# Interface chemistry of a minibinder designed against LprG

The target was the lipoarabinomannan carrier protein LprG from Amycolatopsis. The site lay across a largely nonpolar face of its strands, bordered by loops and short helices. Every structure and outcome reported here was predicted computationally, and none was measured.

Target sequence: MFRRALPVLALTLGLVGACSASPDTSGPLPRGTDLTGSAAEALKNLNGTRFRLGLSGMIPGLPIRSIEGTANRDGTGSGRADVQESAEKFSDVTYTVAGRVATVSGKNAPPRTLAVPAQYDPATLLGPDKGLRRALLAATGVTTEAKEPLNKVDAYRLTGKLAGPVISQLIPGITADVDVKFWVREAEPHDLMRIWMQVPPYKPSEGAVMLELSLSP

Starting binder, 94 residues: MSFFFLISFLTILIKIKEYKENGKIDEKDLIWLVKQYIYAILSEEEIFKEVPENIDEVIESEELLKELIKIVKNSGSEETDIDLLELLKKIIKQ

Co-folded model of the target and the binder:
């Protein structure tokens, strides 16, 4: 028959759970620009990445609710997007890009192809000028806010800003100054895991739009 | 990251074409899509630098948007992407 000795085990389990739930701001944190520099350098070694972009609202001229898939250094990419087609209607599309030709198809529509200018192909996500490396290196006021696990992976959370002229070259539909956060792995070489952005309202009656880009192998 | 803009832009154009070709056009939805097209070209400064400074007036005017939509409905289907930009320039240039 069990006795009061079982409460000791329960207390031990409770302490472990509590410790894993909170961001850790204690101790010296690495310099933020050292971490973004390391993450940018690590991106050079990737031939491709899986990604998911999600938006908490609609940005005029950029009616995506989400887009996910793969983007490769060789200019190929594929996946799906949840796009807004009217004020209250959404649809799923699938897309593939290869040989600088994009194919997009919906649930009830035949596939349609269009030429892709080089500056817009999937390879630019991993390139130096219009992708993740530019976001990491052009961010200003970068500070390490905390250690914060992401999907049970130890990570540093960074905060900073991207100026409107910079972010608009990365995602043309976004033209305002944005607040940005980065999550990079705590373990070297500090691979980028997530970018979060807060886009200010297009007009006073609208809310801010949160944009989250997650990466995975 | 401009890749995300590309997919969004292609989807806008495809949806405009689908509404044009469908034989029964929901004008409210087409107006909404054309607004997104206009916002997209305003955001891509490199390609659309010659867009007239009055573009915001077109976006805010249902009557001007309806005129643009009527021209889009009557134009040829094969040149939709180029035609939309040229039609927009005609409507808002003086």

## Contacts around target P63 and E85

Round 1 mutated Q to M at position 36 and A to Q at position 40, and the predicted effect was detrimental. In the binder's second helix, Q36 had hydrogen-bonded to the backbone of target G61 and rested against M58 and P63. Methionine, lacking an amide, kept only the P63 contact. Binder Q40 took over the bond to G61, apparently without compensating.

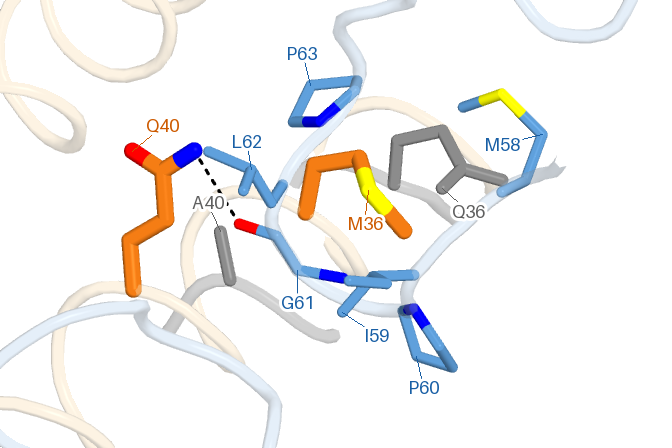
Q to M at position 36 and A to Q at position 40 beside target M58, G61 and P63, with old side chains gray, new ones orange and target residues blue. Each close-up shows one of several predicted models, with close polar atoms joined by dashes; only those that persist from model to model count as bonds in the text.

After round 2, I to L at position 12 and F to K at position 48, predicted affinity stood above that of the parent sequence. The contacts offered little explanation: binder L12, in the first helix, lost isoleucine's contact with target P63, and neither residue at loop position 48 engaged the target steadily. Both mutations were carried forward.

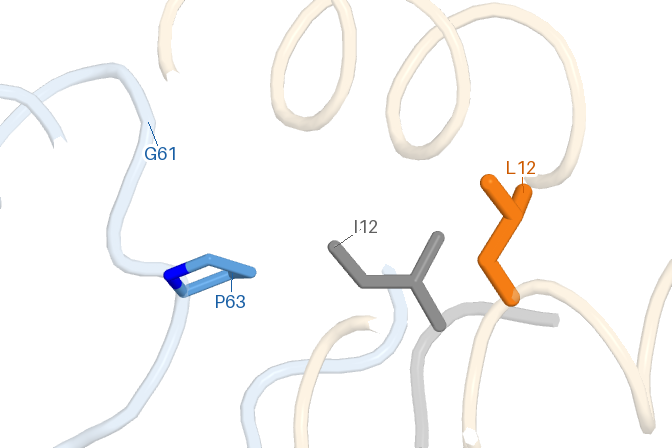
I to L at position 12, with target G61 and P63.

Round 3 combined K to L at position 15, W to F at position 32 and D to I at position 81, producing much looser modelled binding than the parent sequence. Binder L15 still touched target E85 but could not form lysine's salt bridge. The smaller ring at position 32 lost target P63 and E85, while binder I81 reached target L114. Either loss may have contributed.

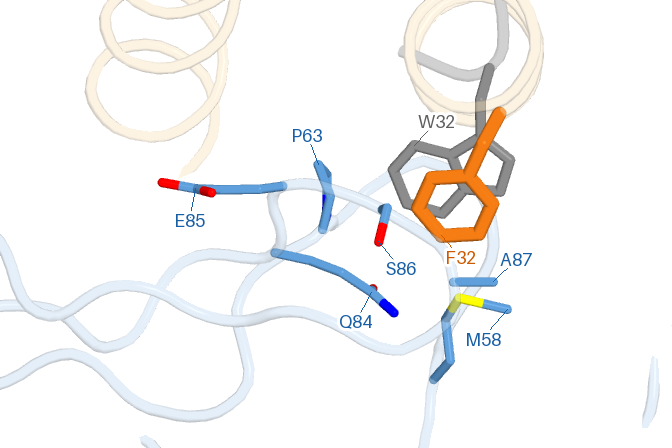
W to F at position 32, with target M58, P63 and Q84 to A87.

In round 4, K to L at position 15, P to E at position 52 and S to Y at position 77 were predicted to reduce affinity sharply. Binder L15 lost all steady contact with target E85, and the other positions had none before or after. The missing charge pair was a plausible cause, although binder F3 also shed contacts.

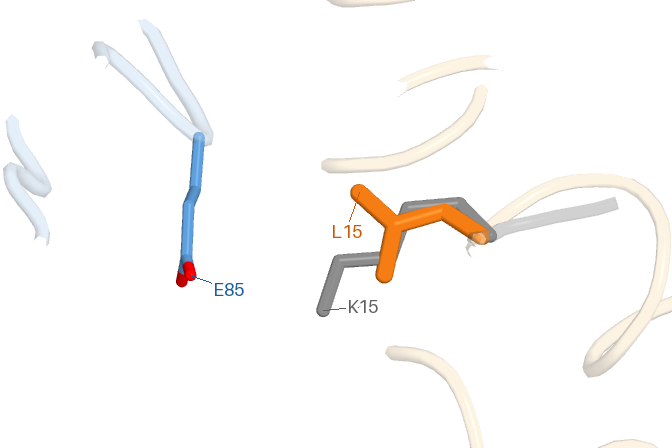
K to L at position 15, with target E85.

Round 5 tested K to V at position 20, L to F at position 33 and A to P at position 40, with a strongly detrimental predicted effect. Position 20 stayed clear of the target. Binder F33 added target E85 to its P63 contact, and binder P40 added target P60 to G61. These gains did not explain the result, but proline lacks a backbone NH and may have strained the second helix.

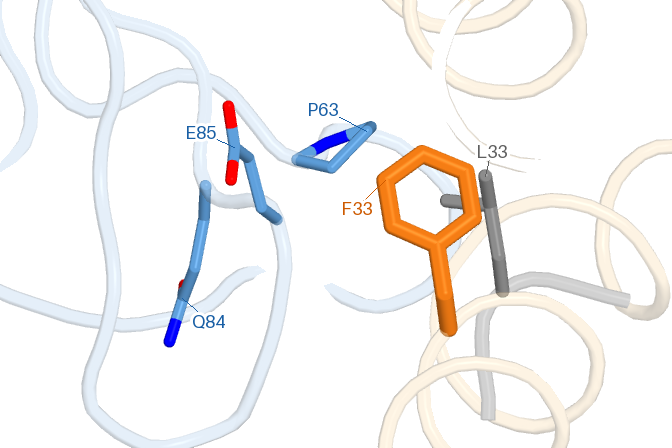
L to F at position 33, with target P63, Q84 and E85.

## The first helix and the amino terminus

With F to Q at position 4 and E to W at position 18 in round 6, computed affinity fell far below that of the parent sequence, and the binder could not be placed reliably. Binder F4 had nestled among target F51, L53, I67, L125, L170, I171 and L213, nonpolar surroundings ill suited to glutamine. Binder E18 had paired with target R112, so the damage could not be assigned to one mutation.

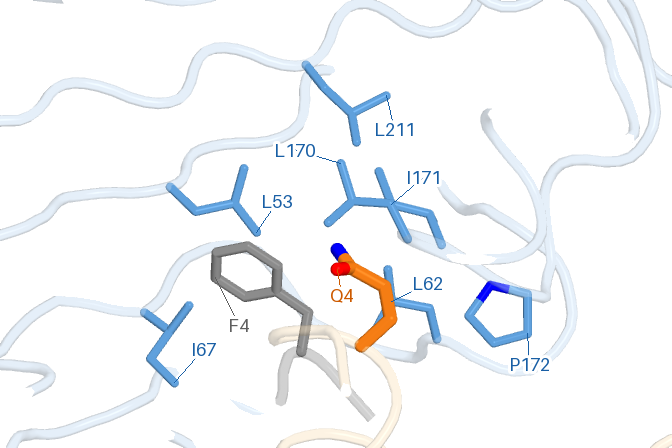
F to Q at position 4, with target L53, I67, L170 and I171.

Round 7, S to A at position 8 and I to Y at position 14, gave looser predicted binding. Binder A8 touched target P63 as serine had. Binder I14 had lain against target V104, R112 and L114, whereas tyrosine retained only R112, suggesting a poorer fit for the large ring.

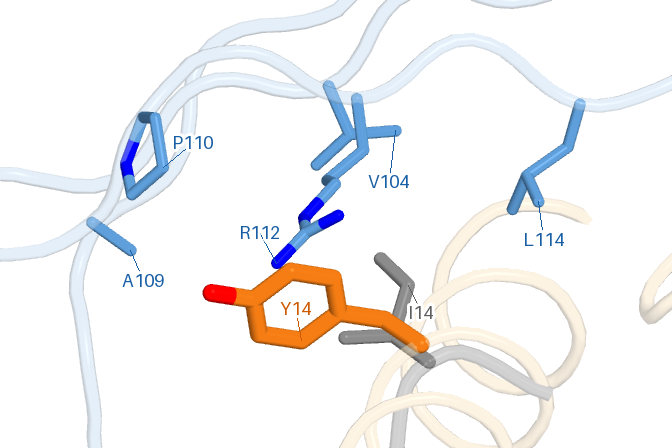
I to Y at position 14, with target V104, R112 and L114.

In round 8, S to G at position 2, E to H at position 44 and D to I at position 81 were predicted to enhance affinity. Binder G2 kept a backbone hydrogen bond with target Q169 but gave up serine's contacts with L170. Binder H44, like glutamate, only grazed the target, and position 81 made no steady contact.

Elsewhere, binder M1 gained a hydrogen bond to target Q169, binder E21 replaced E18 as the partner of target R112, and binder E45 paired with target R134. The benefit may therefore have been indirect. All three mutations entered the parent sequence.

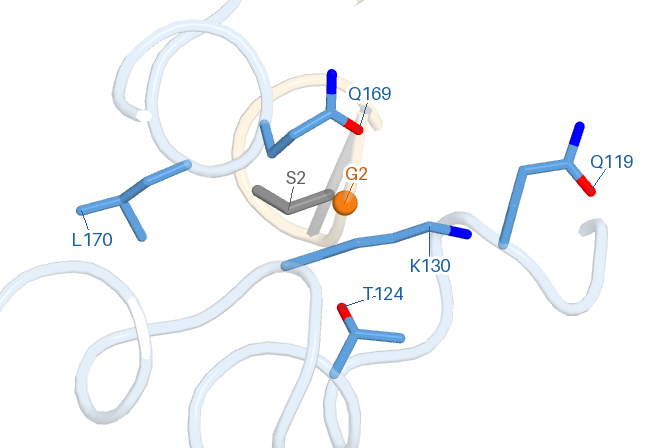
S to G at position 2, with target Q169 and L170.

Round 9 mutated M to H at position 1 and F to W at position 9, and the computed verdict was unfavorable. Binder H1 stayed against target P172 but exchanged the Q169 bond for bonds to K130 and S168. Binder W9 met target P117 and Y120 just as phenylalanine had, so its extra bulk found no new partners.

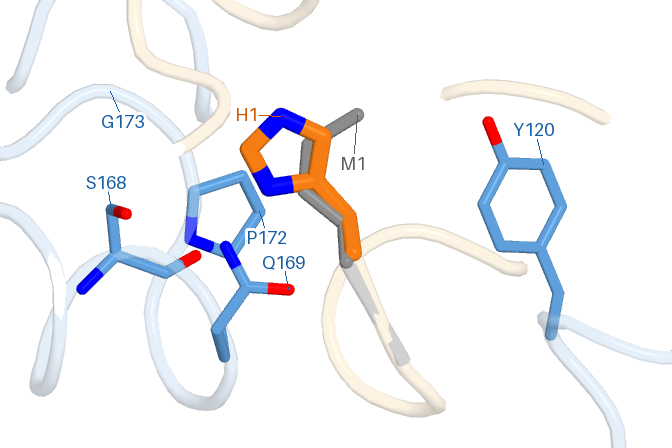
M to H at position 1, with target S168, Q169 and P172.

Following round 10, T to I at position 11, I to Y at position 14 and A to N at position 40, predicted affinity lay below that of the parent sequence. Binder I11 settled against target V83, which threonine had only brushed. Binder Y14 hydrogen-bonded to the backbone of target G106 but again lost L114, and binder N40 bonded to target G61. The amino terminus lost its bonds to target Q169, perhaps offsetting these additions.

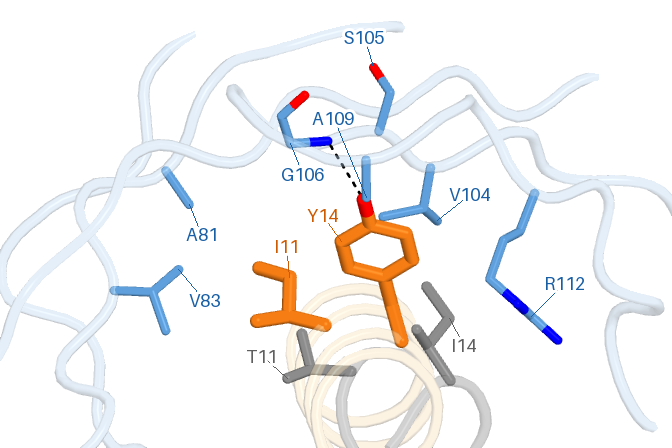
I to Y at position 14 and T to I at position 11, with target V83, V104, G106 and R112.

Round 11, F to A at position 3 and K to R at position 48, produced far looser modelled binding. Binder F3 had contacted target F51, A71, D121, P122 and L125, and alanine was too small to fill that space. Binder R48 added a hydrogen bond to target T175, which lysine by then touched. The vacated pocket seemed the likelier cause.

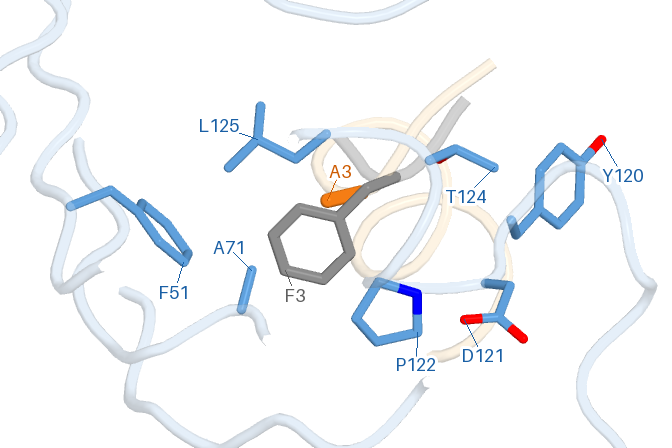
F to A at position 3, with target F51, A71, P122 and L125.

## The rim around target V83 and E85

In round 12, K to L at position 15 and S to Y at position 77 were predicted to reduce affinity substantially. Binder Y77 reached target P117 and Y120, which serine had not, but binder L15 again touched target E85 without a salt bridge. Every variant carrying this leucine fared much worse, suggesting a need for the charge, though it was never tested alone.

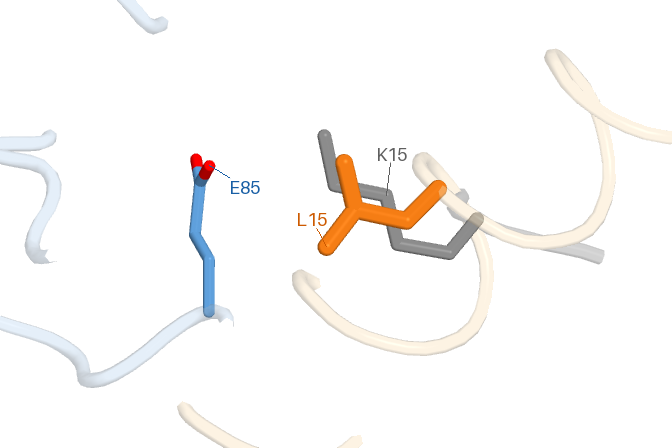
K to L at position 15, with target E85.

Round 13 examined W to F at position 32, H to S at position 44 and S to Y at position 77, and the modelled effect was markedly detrimental. Binder F32 kept all of tryptophan's partners, while binder S44 and Y77 only skimmed the target. These contacts left the result unexplained, although the amino terminus again let go of target Q169.

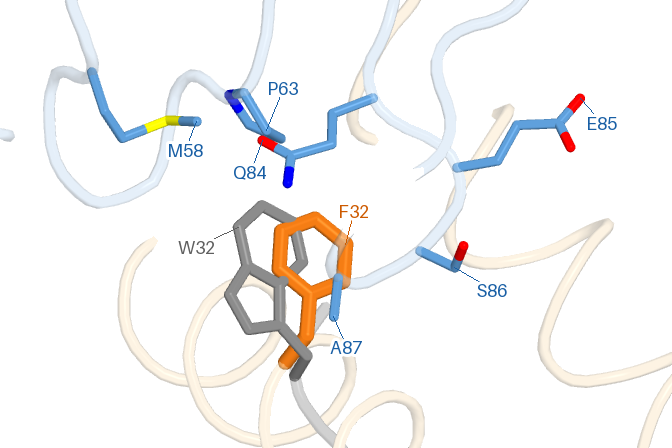
W to F at position 32, with target P63 and Q84 to A87.

After round 14, T to I at position 11 and I to Y at position 14, expected affinity stood far below that of the parent sequence. Binder I11 reached target I64 and V83, while binder Y14 bonded to target G106 but lost R112 and L114. The same pair had cost less in round 10, so asparagine at position 40 apparently softened the loss, possibly through its bond to target G61.

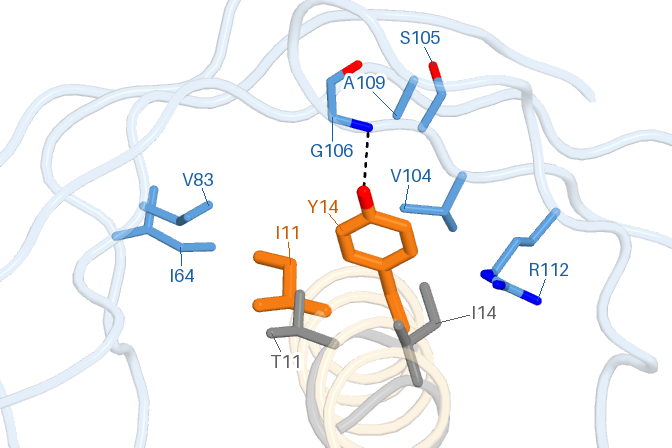
I to Y at position 14 and T to I at position 11, with target I64, V83, G106 and R112.

Round 15 combined T to I at position 11, Y to K at position 19 and W to F at position 32, giving much looser predicted binding. Binder I11 contacted target V83 and V93, and binder K19 formed a salt bridge with target E85 where tyrosine had made no steady contact. However, binder F32 traded target P63 and A87 for M58, and binder K17 approached the like-charged target R112. No single cause could be identified.

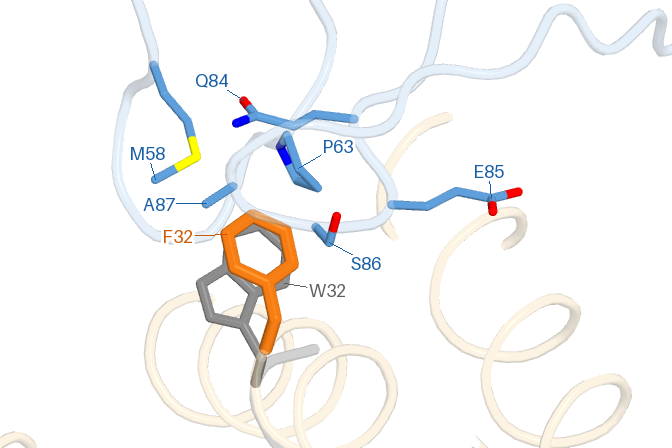
W to F at position 32, with target M58, P63 and A87.

## The interface as a whole

The best design came from round 8, with a confidently modelled interface and predicted binding far better than at the start. It carried I to L at position 12, F to K at position 48, S to G at position 2, E to H at position 44 and D to I at position 81.

Final sequence: MGFFFLISFLTLLIKIKEYKENGKIDEKDLIWLVKQYIYAILSHEEIKKEVPENIDEVIESEELLKELIKIVKNSGSEETIIDLLELLKKIIKQ

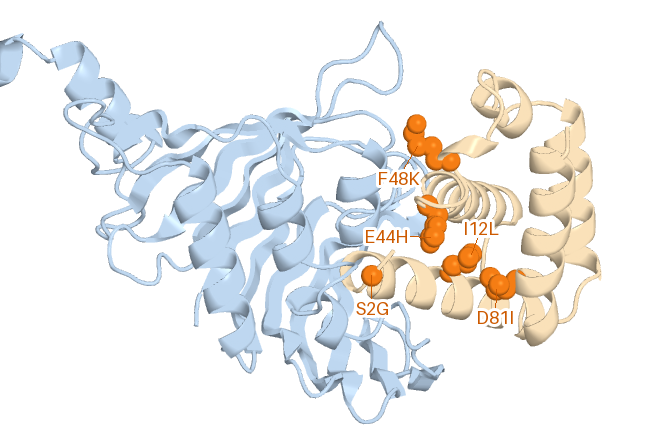
The final complex, with the target pale blue, the binder pale orange and side chains differing from the start as orange spheres.

The predictions favored a nonpolar first helix, with large aromatic side chains at binder positions 3 and 4, aliphatic ones at 7 and 10, and isoleucine at 14 against target V104 and L114. At the rim, they favored binder K15 opposite target E85, W32 across target P63 and Q84 to A87, and Q36 bonded to target G61. Acidic binder residues 21, 29 and 45 complemented target R112, K89 and R134, and the amino terminus held target Q169.

Although mutations were always tested in combination, the predictions argued against a small residue at binder position 3, a polar one at 4, tyrosine at 14, leucine at 15, phenylalanine at 32 and proline at 40. Added contacts seldom raised predicted affinity when established ones were lost.